# Reading a nanobody interface with ribosomal protein bS16c

The nanobody covered a helix of small ribosomal subunit protein bS16c that presented proline, leucine and aromatic side chains beside a glutamate. Around it, a short strand and loops added charged and hydrophobic groups.

Target sequence: MVKLRLKRCGRKQRAVYRIVAIDVRSRREGRDLRKVGFYDPIKNQTYLNVPAILYFLEKGAQPTGTVQDILKKAEVFKELGPNQTKFN

Starting nanobody: QVQLVETGGGLVQPGGSLRLSCTASGFTISDYVMYWVRQAPGKGLEWLSGIGGKSGRTSYARSVKGRFTISRDNAKNTLYLQMNSLQPDDTAVYFCVKLTYDDDTYEFEEYWGQGTQVTVSS

Structure prediction before any mutation:
């Protein structure tokens, strides 16, 4: 199972986040498949590799609730209304 | 063997519309993520819009949302970009791109067309 989730980086009190596609069933304990973005909550900055995110979503990747909120806020998917493009 | 051929570019006045076509050969477009990018003179590449393979899920850059519409005709193996309300800033070479992921190398591979020129000028 592949998830799209935040992976914390940076200092303990100055955290920034990578958005990663990760295989949580890997024998290597959730080895990262790909970085697909970056989120800095302090600066409220988001970078998204949208084609890569679309690829992983197409292959059944499940975004965590936080990643789903980031994608909805960025408005990069036409179908990300409250009830239309809920990811499974 | 993979080929992507963009057509439909040209000269248009501000506020005008164009429909770009990208005809694919060597693969079935509904099996892959496909997308449009553009490159304005002296600028880098800008992703515009993408469409999922099986799902048909669409996505748009904020700069073109509401003005551009991605679609496809699977029977013709052709991807489209309907561009409305064109402005001079939309002047660029427009490319259609096929995206694949190599499970062995964990890298994305992009296959590009040659591009079609769109010029918006009064």
């Amino acid at each position: 199972m592949v998830k799209l989730r935040l992976k914390r980086c940076g200092r303990k009190q100055r955290a920034v986040y990578r958005i990663v596609a990760i295989d949580v069933r890997s024998r290597r304990e959730g080895r990262d498949l790909r970085k697909v973005g970056f989120y800095d909550p302090i600066k409220n900055q988001t970078y998204l590799n949208v084609p890569a995110i679309l690829y992983f979503l197409e292959k059944g990747a499940q975004p965590t609730g936080t990643v789903q909120d980031i994608l909805k806020k960025a408005e990069v998917f036409k179908e990300l209304g409250p009830n239309q493009t809920k990811f499974n | 063997q993979v080929q992507l051929v963009e057509t439909g570019g040209g000269l248009v006045q501000p506020g005008g519309s164009l429909r770009l076509s990208c005809t694919a050969s060597g693969f079935t477009i509904s099996d892959y993520v496909m997308y449009w990018v553009r490159q304005a003179p002296g600028k880098g590449l800008e992703w515009l819009s993408g469409i999922g393979g099986k799902s048909g899920r669409t996505s748009y850059a904020r700069s073109v949302k509401g003005r551009f519409t991605i679609s496809r005709d699977n029977a013709k193996n052709t991807l489209y970009l309907q561009m409305n309300s064109l402005q001079p800033d939309d002047t660029a070479v427009y490319f259609c791109v096929k995206l694949t992921y190599d499970d062995d190398t964990y890298e994305f591979e992009e296959y590009w067309g040659q591009g079609t020129q769109v010029t918006v000028s009064s």

All structures and outcomes here were computed, and none was checked by experiment. Residues are numbered sequentially along each chain, without an antibody numbering scheme. Each design changed the current lead, meaning the best binder up to that point.

## 1. G52I

Binder G52, in CDR2, only grazed target L54 and E58. The predicted affinity of G52I showed a large decline from the starting design, which remained the lead. The variant could not be placed reliably on the target, possibly because a branched side chain needed room that glycine did not.

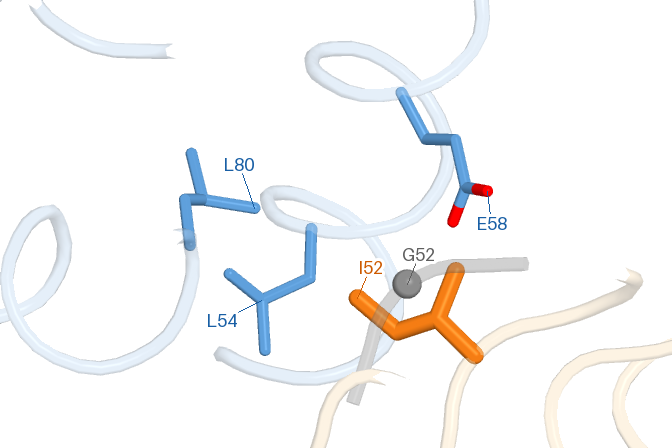
G52I near target L54, E58 and L80, with the old residue gray, the new one orange and the target's residues blue. These views use one predicted model apiece and draw its polar contacts as dashes; a bond that most other predictions lack is treated as absent in the text.

## 2. R57L+E107Y

Binder R57 lay against target L54, F77 and F87, while E107 in CDR3 formed a salt bridge with target R34. The pair tended to leave predicted binding alone and was not kept. The leucine retained target L54 and F77, the tyrosine scarcely reached R34, and binder S59 gained a hydrogen bond to the target V76 backbone. The lost contacts may have been dispensable, or offset by that gain.

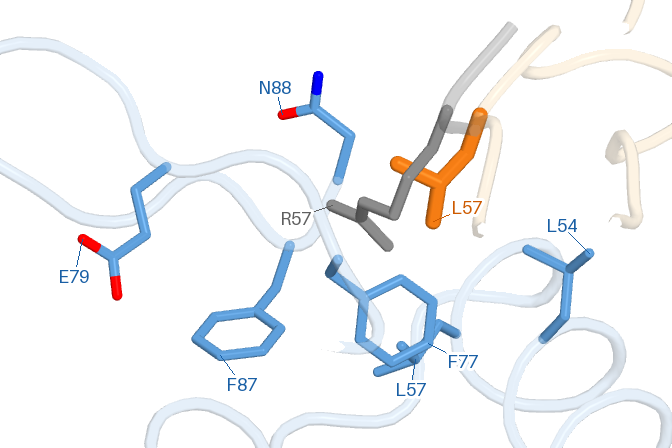
R57L among target L54, F77 and F87.

## 3. G52L

Leucine replaced the binder glycine that skimmed target L54 and E58. G52L amounted to a large downgrade in modelled binding. No dependable complex emerged, and as with isoleucine, crowding probably outweighed any hydrophobic benefit.

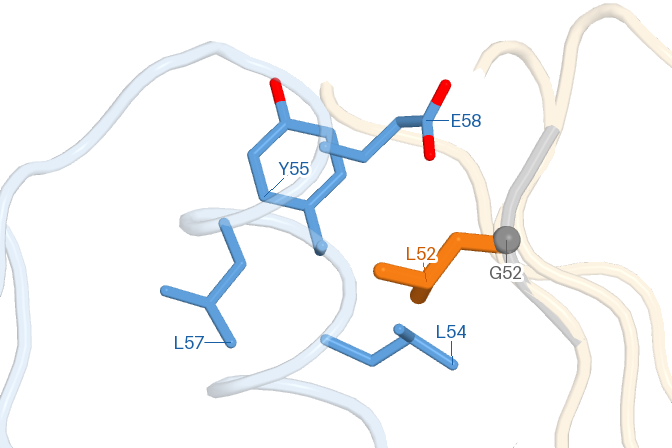
G52L laid onto the lead's pose, beside target L54, Y55 and E58.

## 4. G53K

Binder G53 hydrogen-bonded to target E58 through its backbone. Compared with the current lead, G53K produced looser predicted binding, and its placement was uncertain. Lysine could in principle pair with glutamate, but this turn may have depended on backbone angles that glycine adopts most easily.

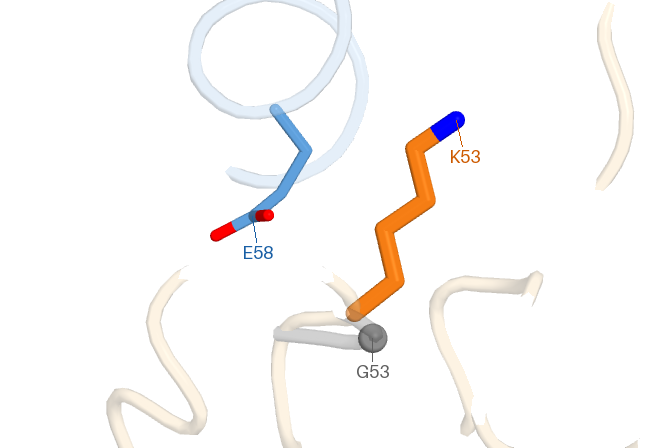
G53K beside target E58.

## 5. L99N

Binder L99, in CDR3, rested on target P51. The sequence containing L99N was predicted to bind far more loosely. Its contacts could not be assigned, but a polar amide was probably a poor partner for proline's nonpolar ring.

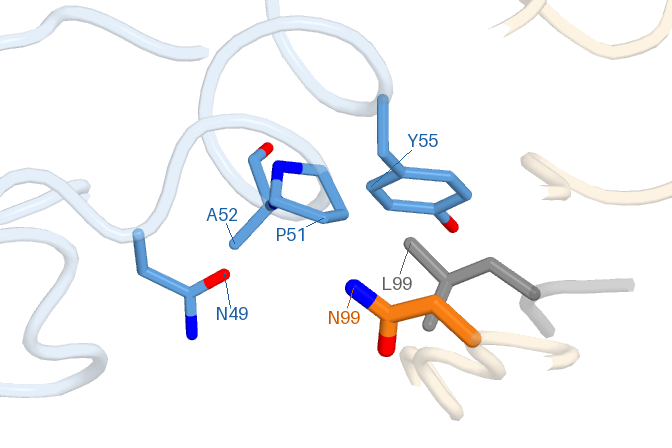
L99N near target P51, A52 and Y55.

## 6. G53E+S59D

Binder G53 made its backbone bond to target E58, and binder S59 sat against target F77. Predicted affinity for G53E+S59D fell far below the current lead's, with no trustworthy binding geometry. Repulsion from target E58 or a charge buried beside F77 could each have contributed.

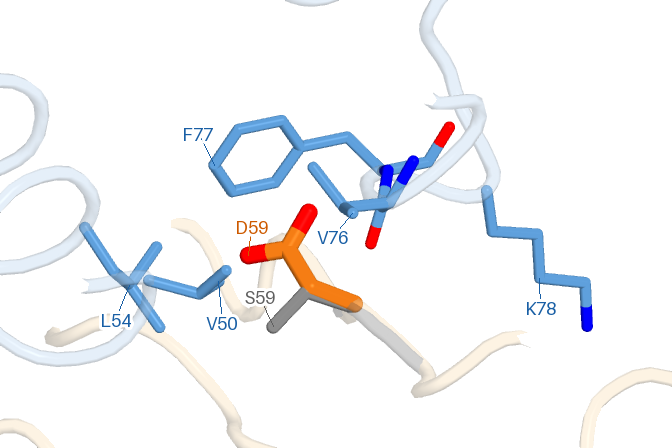
S59D laid onto the lead's pose, near target V76, F77 and K78.

## 7. Y35V+G52K

Binder Y35, in CDR1, covered target P51, while binder G52 lightly met target L54 and E58. Together the changes greatly worsened modelled binding and left the complex unresolved. Valine may have uncovered the proline while lysine crowded the helix, though their effects could not be separated.

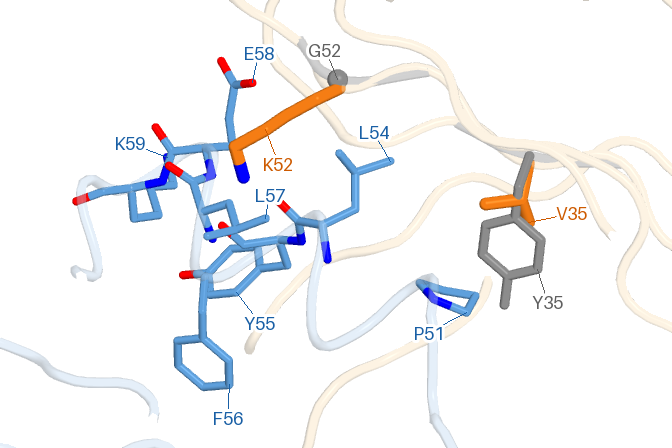
Y35V+G52K laid onto the lead's pose, with target P51, L54 and E58.

## 8. Y35M+S59W

Binder Y35 and S59 contacted target P51 and F77, respectively. Y35M+S59W counted as a downgrade in predicted binding. Without a reliable arrangement to inspect, both the lost ring at 35 and the added bulk at 59 remained plausible causes.

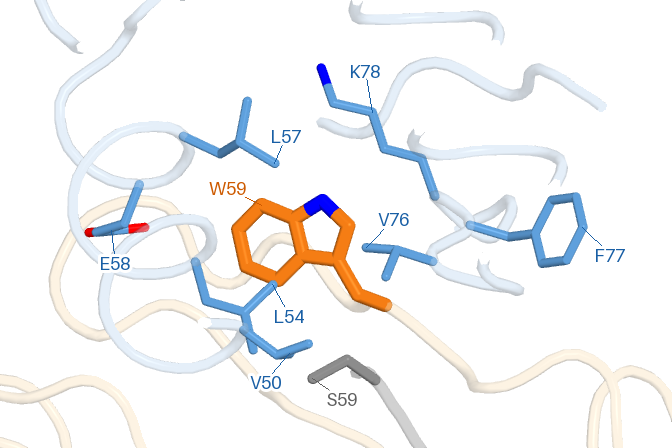
S59W among target L54, V76 and F77.

## 9. S55Y+Y106R

Binder S55 hydrogen-bonded to target E58 through backbone and side chain, and binder Y106 leaned on target L33. S55Y+Y106R produced tighter predicted binding and became the current lead.

The new tyrosine kept the backbone bond and lay against target E58, which also gained a bond from the binder G56 backbone. The arginine hydrogen-bonded to the target D32 backbone, despite the like charge of target R31 nearby. A fuller grip on the glutamate may have helped, but neither change was tested alone.

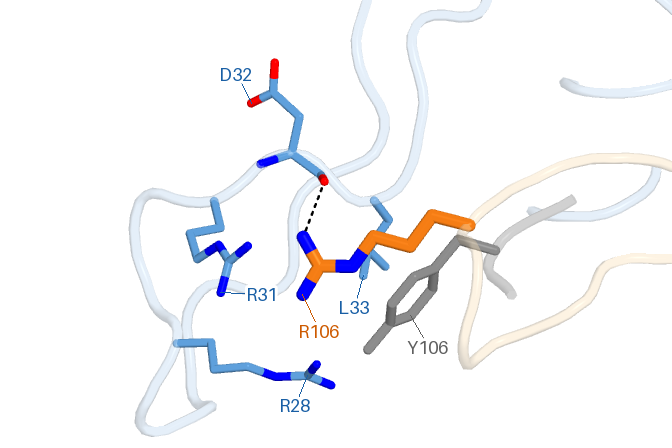
Y106R near target R31, D32 and L33.

## 10. V33W

Binder V33, in CDR1, nestled against target L54 and Y55. The sequence carrying V33W was expected to bind far more loosely than the new lead. It found no convincing position, suggesting that tryptophan overfilled a space suited to valine.

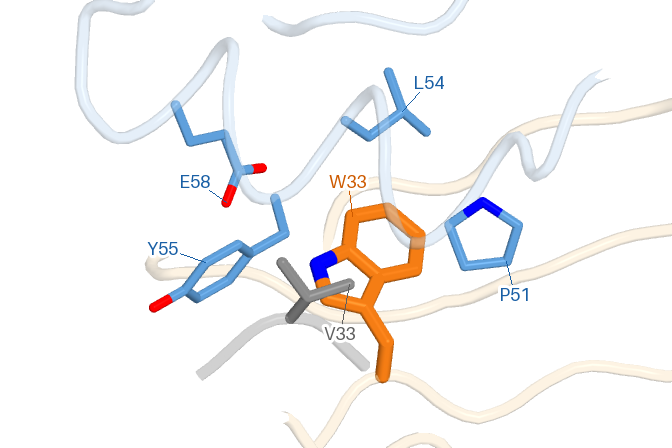
V33W beside target P51, L54 and Y55.

## 11. V33Y

Tyrosine replaced the same valine facing target L54 and Y55. Computed affinity for V33Y declined steeply from the current lead. Placement was again unreliable, and the two aromatic substitutions together pointed toward a size limit.

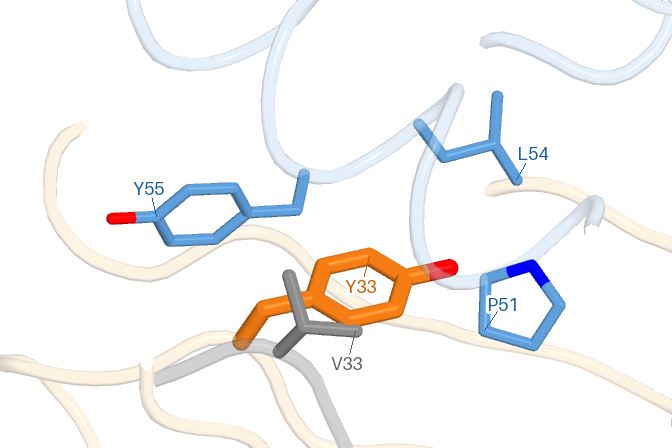
V33Y beside target P51, L54 and Y55.

## 12. E107Q

Binder E107 was salt-bridged to target R34. E107Q left predicted binding about where it was and was not adopted. Glutamine hydrogen-bonded to the same arginine, so a neutral polar partner apparently sufficed. With design 2, this suggested that the charge mattered little.

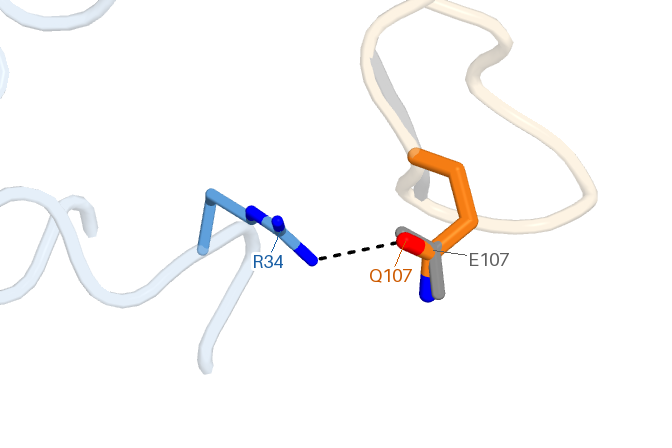
E107Q facing target R34.

## 13. S59Y+R106Q

Binder S59 touched target F77, while binder R106 bonded to the target D32 backbone near R31. The pair was a downgrade in modelled binding.

The tyrosine contacted target L54 and F77 and hydrogen-bonded to target E58, but binder Y55 and G56 lost their hold on that glutamate. The glutamine only brushed target L33 and R34. The tyrosine's new contacts may have displaced better ones, although losing the arginine could also have mattered.

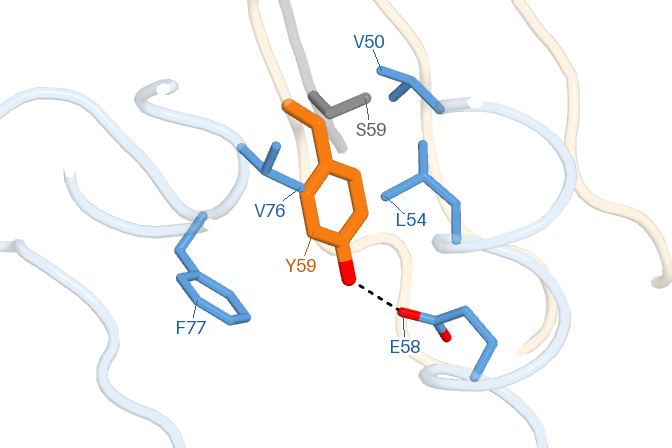
S59Y among target L54, E58 and F77.

## 14. Y101F+R106Y

In the lead, binder Y101 lay against target Y55 and F56 and bonded to the L33 backbone, while binder R106 bonded to the target D32 backbone. Y101F+R106Y produced roughly equivalent predicted binding, so the lead stood.

Phenylalanine kept the aromatic contacts without the hydrogen bond, and the restored tyrosine rested on target R31 and L33. The ring at 101 seemed to matter more than its hydroxyl.

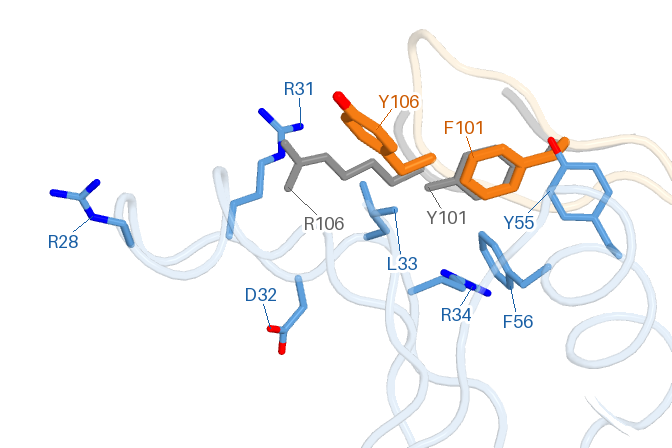
Y101F+R106Y with target R31, L33, Y55 and F56.

## 15. T58E

Binder T58, in CDR2, made only glancing contact with target V76, F77 and K78. The sequence containing T58E was predicted to bind far more tightly and became the current lead.

The new glutamate lay along target K78, forming a salt bridge and a backbone-to-backbone hydrogen bond with it. Neighboring binder R57 gained a salt bridge to target E79 and a bond to the N88 backbone. Matching the lysine's charge probably drew CDR2 and this target loop together.

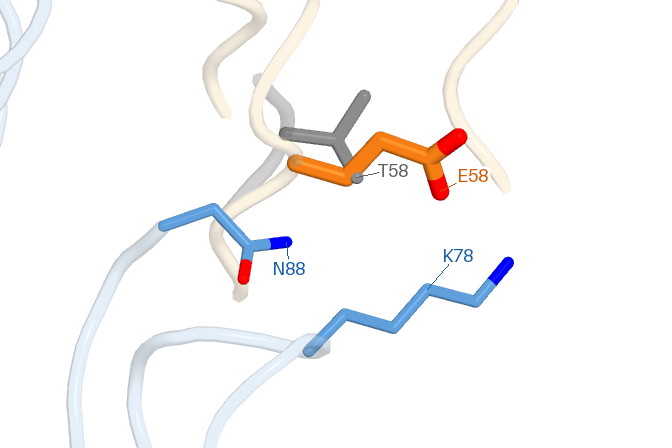
T58E near target K78 and N88.

## 16. F108D

Binder F108, in CDR3, was tucked among target R34, A52, Y55 and F56. F108D represented a severe downgrade in predicted binding, and no credible complex was obtained. Any attraction to the arginine was probably too little to repay removing a ring from a largely hydrophobic patch.

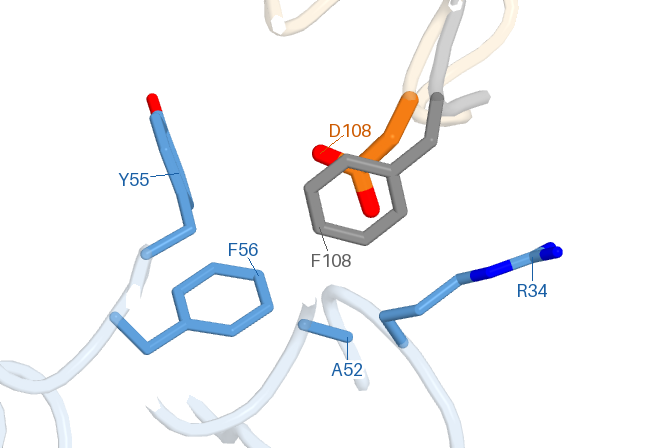
F108D laid onto the lead's pose, among target R34, A52, Y55 and F56.

## 17. G52N+K54N

Binder G52 just reached target L54 and E58, and the binder K54 backbone bonded to that glutamate. Expected affinity for G52N+K54N dropped sharply from the current lead, and the contacts were indeterminate. Even asparagine may have been too large at 52, though the change at 54 clouded that inference.

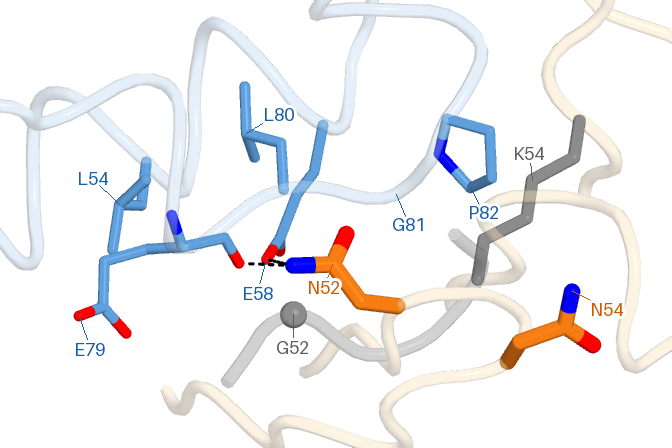
G52N+K54N near target L54, E58 and L80.

## 18. G52H+G53K

Binder G52 bordered target L54 and E58, with binder G53 supplying a backbone bond to the latter. Replacing both glycines made predicted binding much worse. The variant had no well-defined placement, consistent with a turn that needed to stay compact.

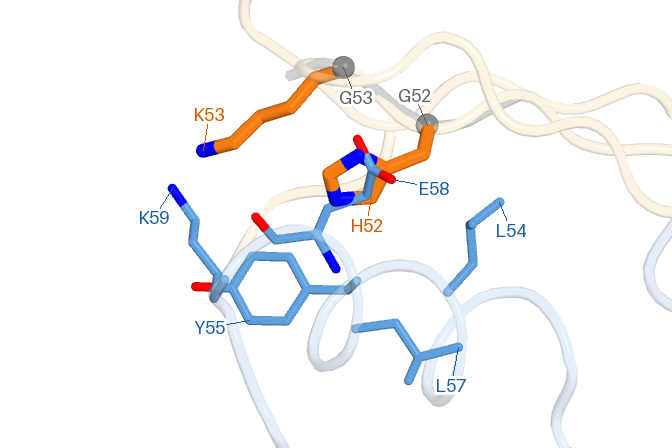
G52H+G53K laid onto the lead's pose, beside target L54, Y55 and E58.

## 19. V33M+E58M

Binder V33 contacted target L54 and Y55, while the binder's own E58 held target K78 through backbone and side chain. V33M+E58M was a major downgrade in computed binding, with no secure fit to the target. Crowding at 33, loss of the salt bridge, or both could have been responsible.

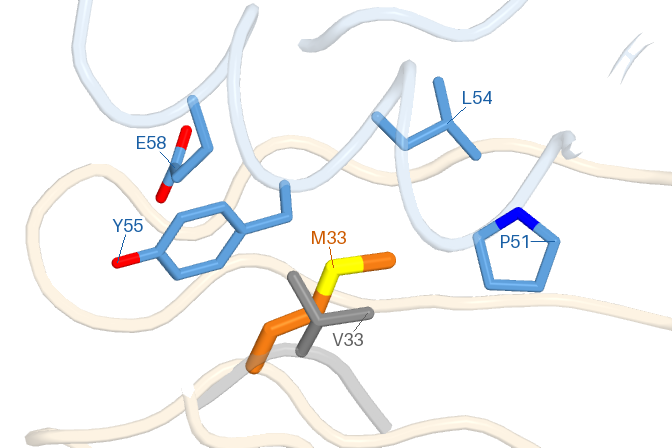
V33M near target P51, L54 and Y55.

## The resulting design and the target's preferences

The best design was number 15, carrying S55Y+T58E+Y106R. It was predicted to bind far better than the start, with moderate confidence in its modelled interface.

Final nanobody: QVQLVETGGGLVQPGGSLRLSCTASGFTISDYVMYWVRQAPGKGLEWLSGIGGKYGRESYARSVKGRFTISRDNAKNTLYLQMNSLQPDDTAVYFCVKLTYDDDTREFEEYWGQGTQVTVSS

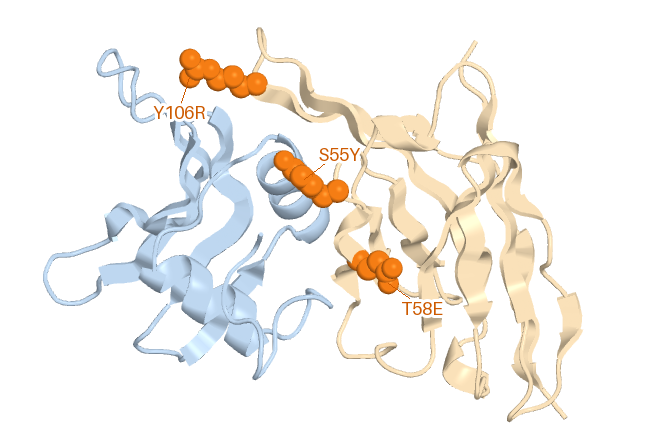
The whole final complex, with the target pale blue, the binder pale orange and side chains that differ from the start as orange spheres.

The predictions favored a CDR2 that cradled target E58 with the backbone of binder residues 53 to 56, with glycine at 52 and 53. The clearest gain came from glutamate at binder 58, facing target K78, with binder R57 reaching target E79. Tyrosine at binder 55 and arginine at 106 helped as a pair.

Against the helix, the favored binder kept compact V33, nonpolar L99 and aromatic Y35, Y101 and F108. Framework residues W47, Y60 and K65 also made contacts but were never varied. Binder 107 tolerated losing its charge, and phenylalanine at 101 was tolerated together with tyrosine at 106.

The predictions argued against adding side chains at binder 52 or 53, placing aromatics at 33, or putting small polar or charged residues at 99 or 108. Serine remained the safest choice at 59, although its replacements were only tried alongside other changes.